The target is the Aste57867_17993 protein from Aphanomyces.

Target sequence: MSSSMTRFQDMHVNQDNMHLIHVAQDDMKQVTIHSTASSVVEGDSDPFTLYTLIVTCPATKTWWIIKKRYSQFYKLRQYLAKMRKACKSKTLDAILQPLMKMVFPKKSIRLDTQAMVAERKAAFDNLTATLMAIRSECVFASIQHQGNEELVLQLAHACDVIEVFLQVPDLQKKEEVRHTSMVLTSPEMTALRASFNEPHSDDDAVDENDCPICLCDLDTDEKVLHMGCGHSFHEACVMQWLELKMSCPLCRQTSICGVNK

Starting minibinder: MSLKEKNEKLLAEAEFYLRILERFSHFDEAIEKATKSIKAQVEEAREIAKNPNLSPKEKKKLRRSLLSIIKQGKEVLRPILDEWEESRNR

Co-folded model of the target and the binder:
Amino acid sequence: MSSSMTRFQDMHVNQDNMHLIHVAQDDMKQVTIHSTASSVVEGDSDPFTLYTLIVTCPATKTWWIIKKRYSQFYKLRQYLAKMRKACKSKTLDAILQPLMKMVFPKKSIRLDTQAMVAERKAAFDNLTATLMAIRSECVFASIQHQGNEELVLQLAHACDVIEVFLQVPDLQKKEEVRHTSMVLTSPEMTALRASFNEPHSDDDAVDENDCPICLCDLDTDEKVLHMGCGHSFHEACVMQWLELKMSCPLCRQTSICGVNK
Amino acid sequence: MSLKEKNEKLLAEAEFYLRILERFSHFDEAIEKATKSIKAQVEEAREIAKNPNLSPKEKKKLRRSLLSIIKQGKEVLRPILDEWEESRNR
């Protein structure tokens, strides 16, 4: 089972909160890409351009770095194109469509020019953002269609391939689940805040309807004695005192009589 | 309101806090540890509350236990609630 899908298994997802799952996943699409390009020489090979991309996700408050060259972007796009062509699902086809509609920089056998590098840098920024969006759509669709095992496996595979390519760190994955949990809990958070504001400070105080000896309510099933002085007690609580002293335990007045009710 | 009814409301509040805590327990070791402690206390309080023949002393002891659970729950949940409020957009 794919790690991309198992992260959300403990969530109580139903039709009433599916829209919140969608909101949380849409939040994950809002990434910012900042990139640079540098020339690299490895051994006897011709120089190639290495693109360093910093991905920032505001929803999770995380960032990470990926380093890729043209051929790695090309191969990933080709792989996902083959996956789209081979799939029978309208769902996965639609999710992958934005990637196929993007203008992809053409392959060249010449050394990279400054203009070519600038064009490719902009394209890879856009492609990286699109891949993040596709990943989020795959996660949402897999939750939405969880009864369709074949589709879920296809979505998980696409998601896993993208996560490996984008080098999505465990920190980002963990924060995505936490963010989704926060969004899902949002209806209850309002009630939680209201509950926090409810005072319990008078729970430790003896109120006028509590027995002064046991500190429990006088309006229980137990018999209550009301003293002439105005104080009241459970009969069981005050009986030993009255056997020894004909007085109120609180104010010590010696004349004990009262009305039961 | 009777002490039995007060305890029932306090137990419901404690159980509500525990339910929310459990959703966040695996993201933070400190939250996980606190949640396990609170859960054990809630389970004990729940079993005590099932007894229809609690003495007044036992009812008062249960009330004190439930108030302690609620205080502990608020302390753990407050940072989570504050974060939710800060992250909430229009």

All structures and binding effects described here were computed, not measured.

The first variant was F27W+E85Y. Binder F27 lay against target K174, V177, R178 and S181 and made a backbone hydrogen bond to K174, while E85 formed a salt bridge with target R193. The pair was predicted to destabilize the complex greatly. No reliable binding arrangement emerged, so neither change could be singled out.

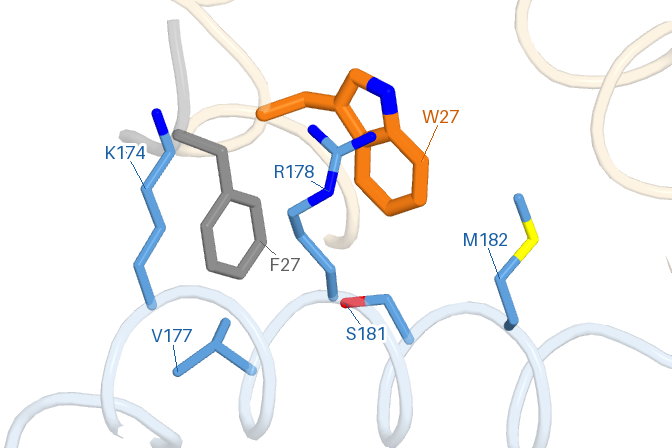
F27W near target K174, V177, R178 and S181, with the old side chain gray, the new one orange and target residues blue. Each close-up shows one of several predicted models, with close polar atoms joined by dashes; only those that persist from model to model count as bonds in the text.

In Y17F+L81Y, Y17 had touched target L192, S195 and F196, hydrogen bonding to S195, and L81 had touched M189, L192, R193 and F196. The calculation favored this variant, which became the baseline. F17 kept target L192 and F196, and Y81 kept M189, R193 and F196. A broad ring at 81 may cover this largely nonpolar patch better, though the changes were not separated.

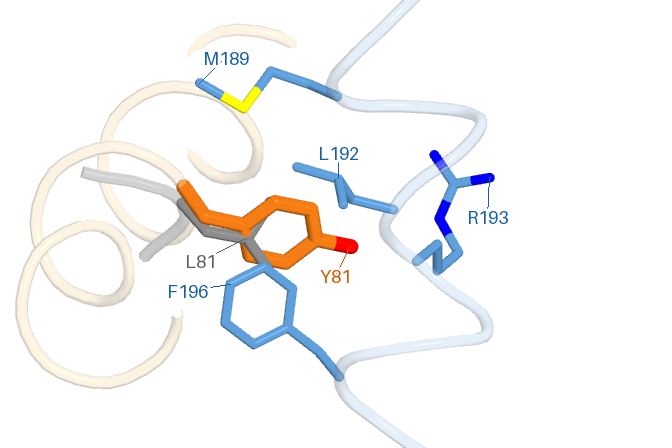
L81Y beside target M189, L192, R193 and F196.

S2T+R19K altered residues with no lasting hold on the target in the baseline. It performed about the same in silico and was not kept. Both conservative replacements also stayed clear of the target.

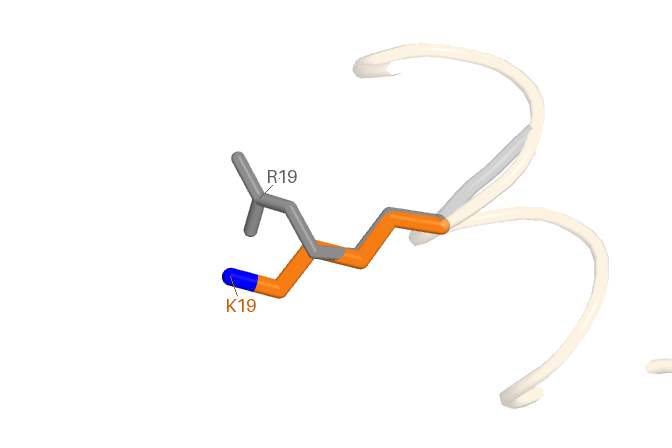
R19K, with no target residue close enough to draw.

Next came F16L+Y81L, where F16 rested on target E188 and L192, and Y81 on M189, R193 and F196. It was strongly disfavored by the calculation. L16 kept the same partners, but L81 reached only F196, suggesting that reduced coverage at 81 contributed.

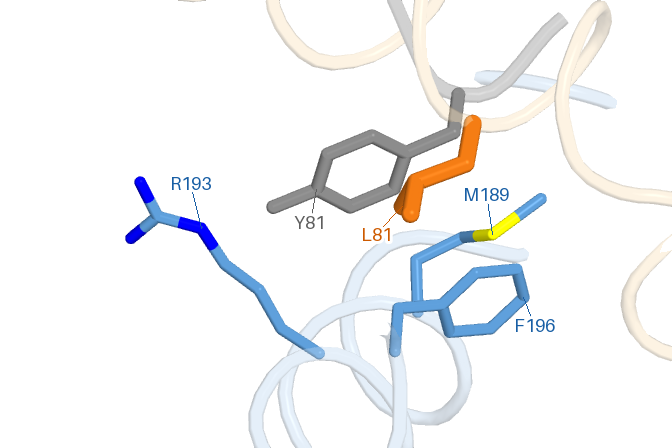
Y81L with target M189, R193 and F196.

K6Y+F24M replaced a lysine paired with target D207 and a ring lying against S181, M182, T185 and M189. This variant badly underperformed in silico. The binder moved, Y6 only grazed target H200, S201 and D204, and M24 lost M189. The contacts did not establish which change was responsible.

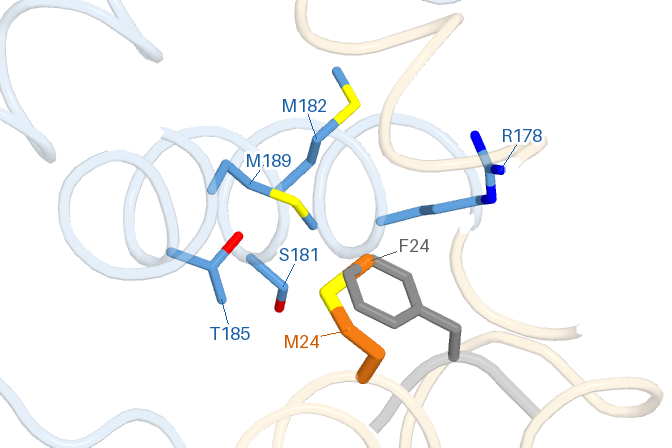
F24M among target R178, S181, M182, T185 and M189.

S2E+F17G changed the noncontacting S2 and removed the F17 ring from target L192 and F196. Predicted stability was essentially unchanged, and the baseline stayed. Neither new residue engaged the target, while binder F16 gained target A191 and Y81 hydrogen bonded to R193. The ring at 17 appeared dispensable, perhaps because these contacts compensated.

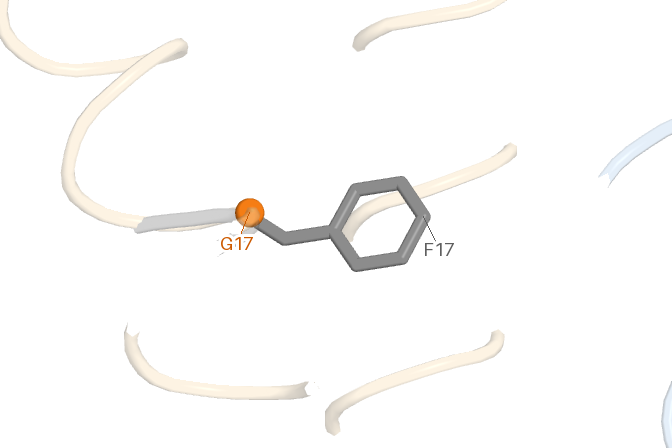
F17G, with no target residue near enough to show.

In K6L+P56V, K6 had the salt bridge to target D207 and P56 had no persistent partner. The calculation was indifferent, so neither change was retained. L6 and V56 both stayed off the target, implying that the bridge mattered little.

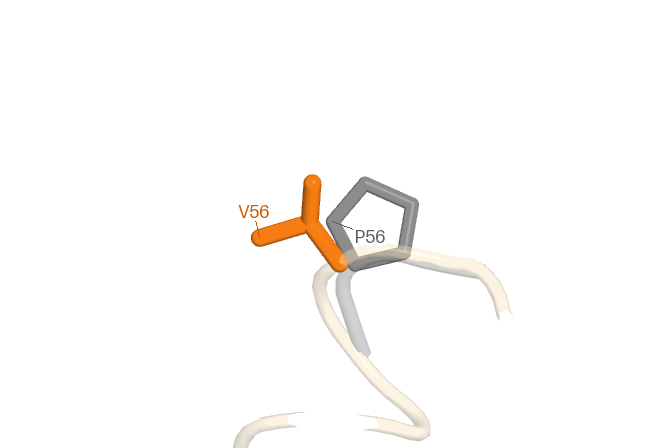
P56V, with no target residue within drawing range.

E13K+F16M involved a glutamate that only brushed target S195 and the ring on E188 and L192. It was predicted to stabilize the complex and became the baseline. K13 lay against target L192 and formed a salt bridge with D202, while M16 added A191 to the old partners. A positive charge plausibly suits this acidic target loop, and flexible methionine may fit the neighboring helix well. Either could explain the gain.

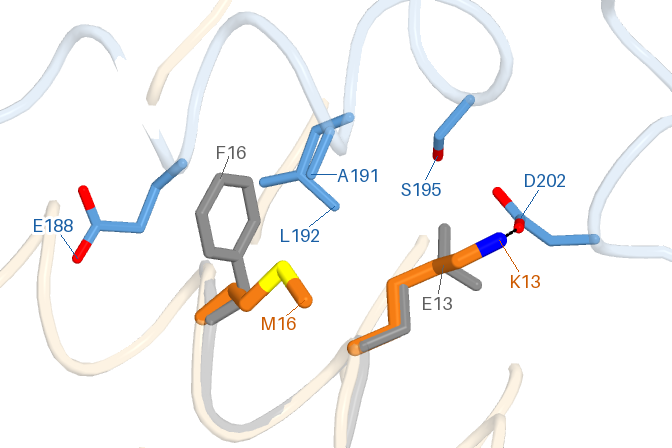
F16M and E13K with target E188, A191, L192, S195 and D202.

M16Y+F24H followed, with M16 touching target E188, A191 and L192, and F24 touching S181, M182 and T185. The calculation heavily disfavored it. The binder repositioned, Y16 lost target A191, and H24 hydrogen bonded to T185 while staying against S181 and M182. Binder R19 also lost its salt bridge to target E188. More polar rings may fit these sites poorly.

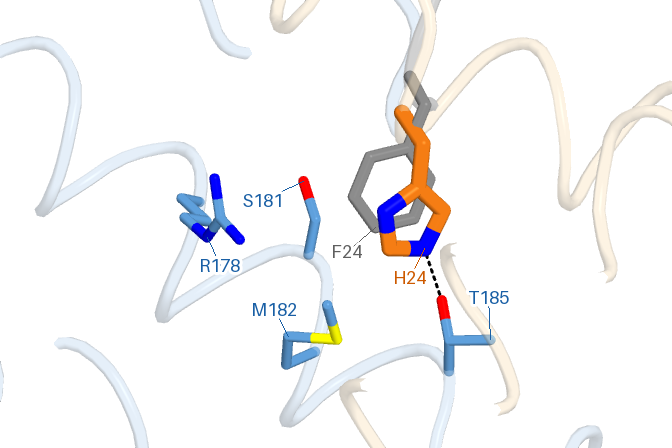
F24H beside target R178, S181, M182 and T185.

Before R78Y+Y81L, R78 lay on target F196 and hydrogen bonded to its backbone, while Y81 touched M189, R193, F196 and N197, hydrogen bonding to the last. The variant underperformed in silico. In a shifted arrangement, Y78 touched only target R193, and L81 only M189 and R193. Losing both hydrogen bonds and these residues' grip on F196 probably contributed.

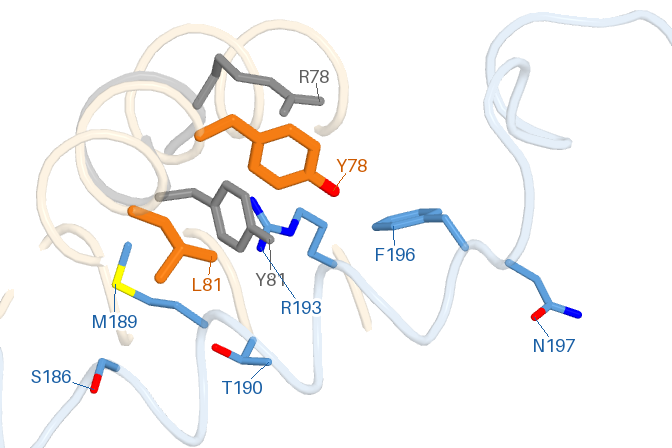
Y81L and R78Y near target M189, R193, F196 and N197.

K60H+E83P replaced K60, which paired with target D210, and E83, which paired with R178 and leaned on M182. A large destabilization was predicted. The binder had no dependable placement. Proline may have disrupted its third helix, although losing the charges could also have mattered.

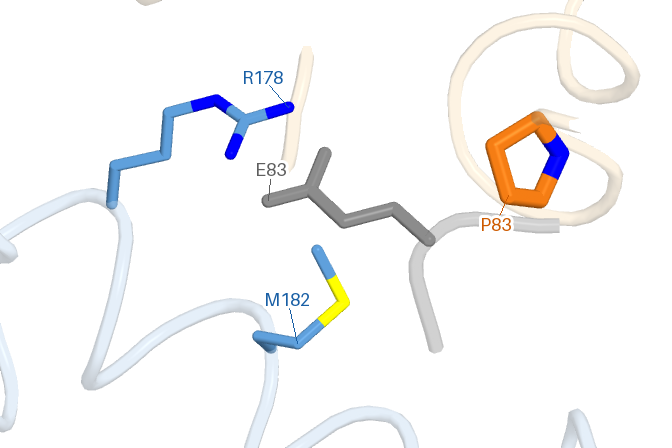
E83P laid onto the earlier pose, with target R178 and M182.

For R64H+E85V, R64 had no regular partner and E85 bridged to target R193. The result was neutral in silico, leaving the baseline in place. Neither replacement held the target, so this salt bridge also seemed expendable.

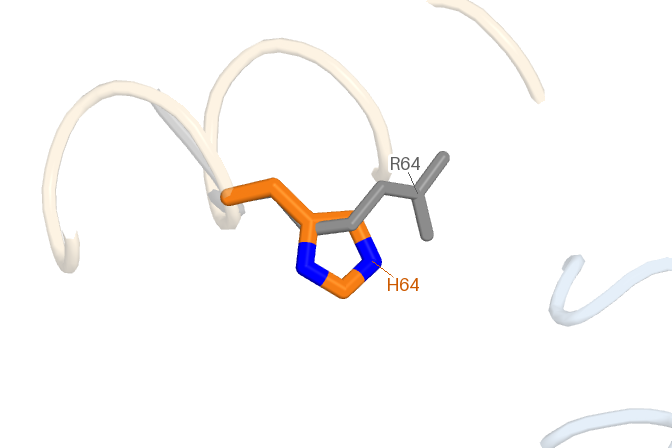
R64H, with no target residue close enough to appear.

F24N+L77I changed the ring against target S181, M182 and T185 and the leucine against F196. It was predicted to destabilize the complex severely. N24 made only a hydrogen bond to target S181, whereas I77 kept F196 and added M189. The small polar residue at 24 was the likelier cause, since it gave up the nonpolar contact.

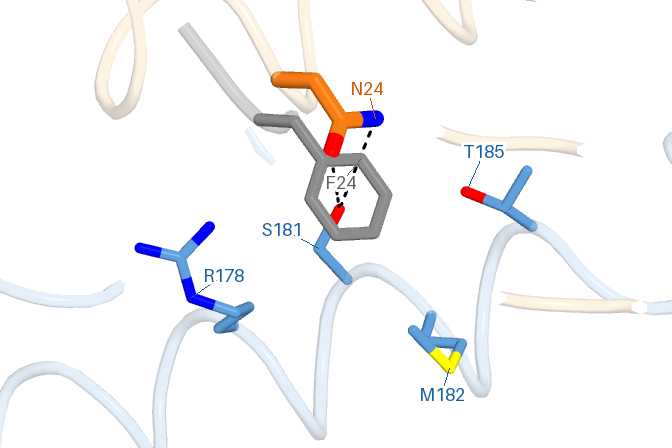
F24N with target R178, S181, M182 and T185.

A12E+F24M combined a change at the noncontacting A12 with another at F24, still against target S181, M182 and T185. It outperformed the baseline in silico and replaced it. E12 stayed off the target, while M24 kept those partners and added R178. Methionine may adapt well here, but it had fared badly alongside K6Y on an earlier baseline, so any benefit seemed to depend on context.

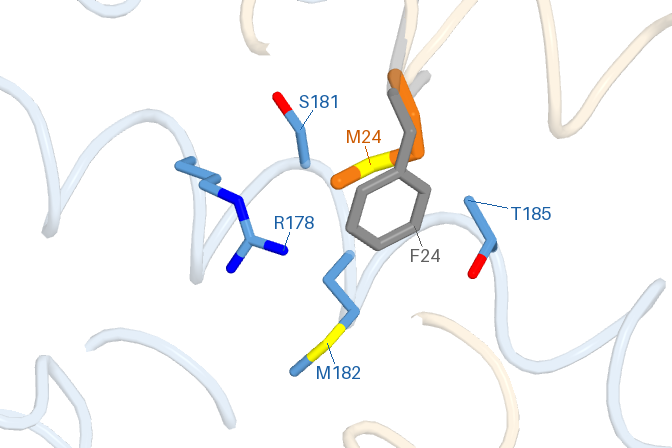
F24M against target R178, S181, M182 and T185.

In W84Y+E85V, W84 had spanned target M182, S186, M189, T190 and R193, hydrogen bonding to S186, and E85 had only skimmed R193. Predicted stability hardly moved, and the variant was not adopted. Y84 retained target M182, M189 and the S186 hydrogen bond, which apparently sufficed, and V85 made no lasting contact.

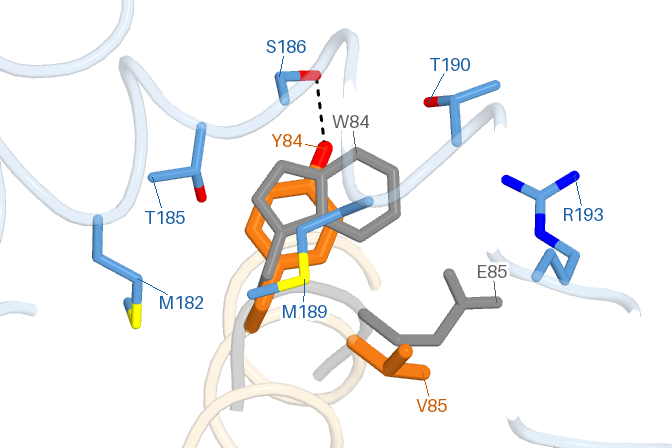
W84Y and E85V near target M182, S186, M189, T190 and R193.

The best design carried A12E+E13K+F16M+Y17F+F24M+L81Y and was strongly favored over the start by the calculation, with a confidently modelled interface.

Final sequence: MSLKEKNEKLLEKAEMFLRILERMSHFDEAIEKATKSIKAQVEEAREIAKNPNLSPKEKKKLRRSLLSIIKQGKEVLRPIYDEWEESRNR

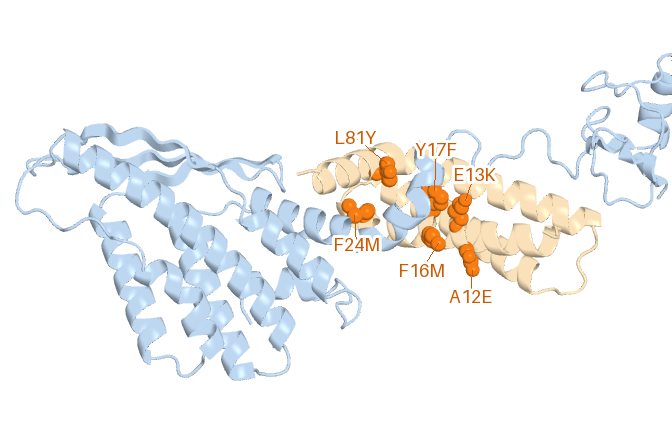
The final complex, with the target pale blue, the binder pale orange and side chains that differ from the start as orange spheres.

Overall, the predictions favor nonpolar coverage of the target's helical surface from V177 to F196, with suitable charges around it. On the binder's first helix, that means methionine at 16 against target A191 and L192, I20 against T185 and M189, methionine or phenylalanine at 24 against M182 and T185, and F27 near V177 and R178. On its third helix, they favor tyrosine at 81 over target M189, R193 and F196, and tryptophan or tyrosine at 84 to hydrogen bond with S186. Binder R78 holds the backbone of target F196, K13 and K74 meet D202, K60 meets D210, and E83 meets R178.

Binder positions 2, 17, 56 and 64 looked permissive, and the salt bridges from 6 and 85 seemed optional. Since changes came in pairs, individual effects remain inferences, but the predictions argue against polar residues at 24, a return to leucine at 81, proline at 83 and the F27W+E85Y combination.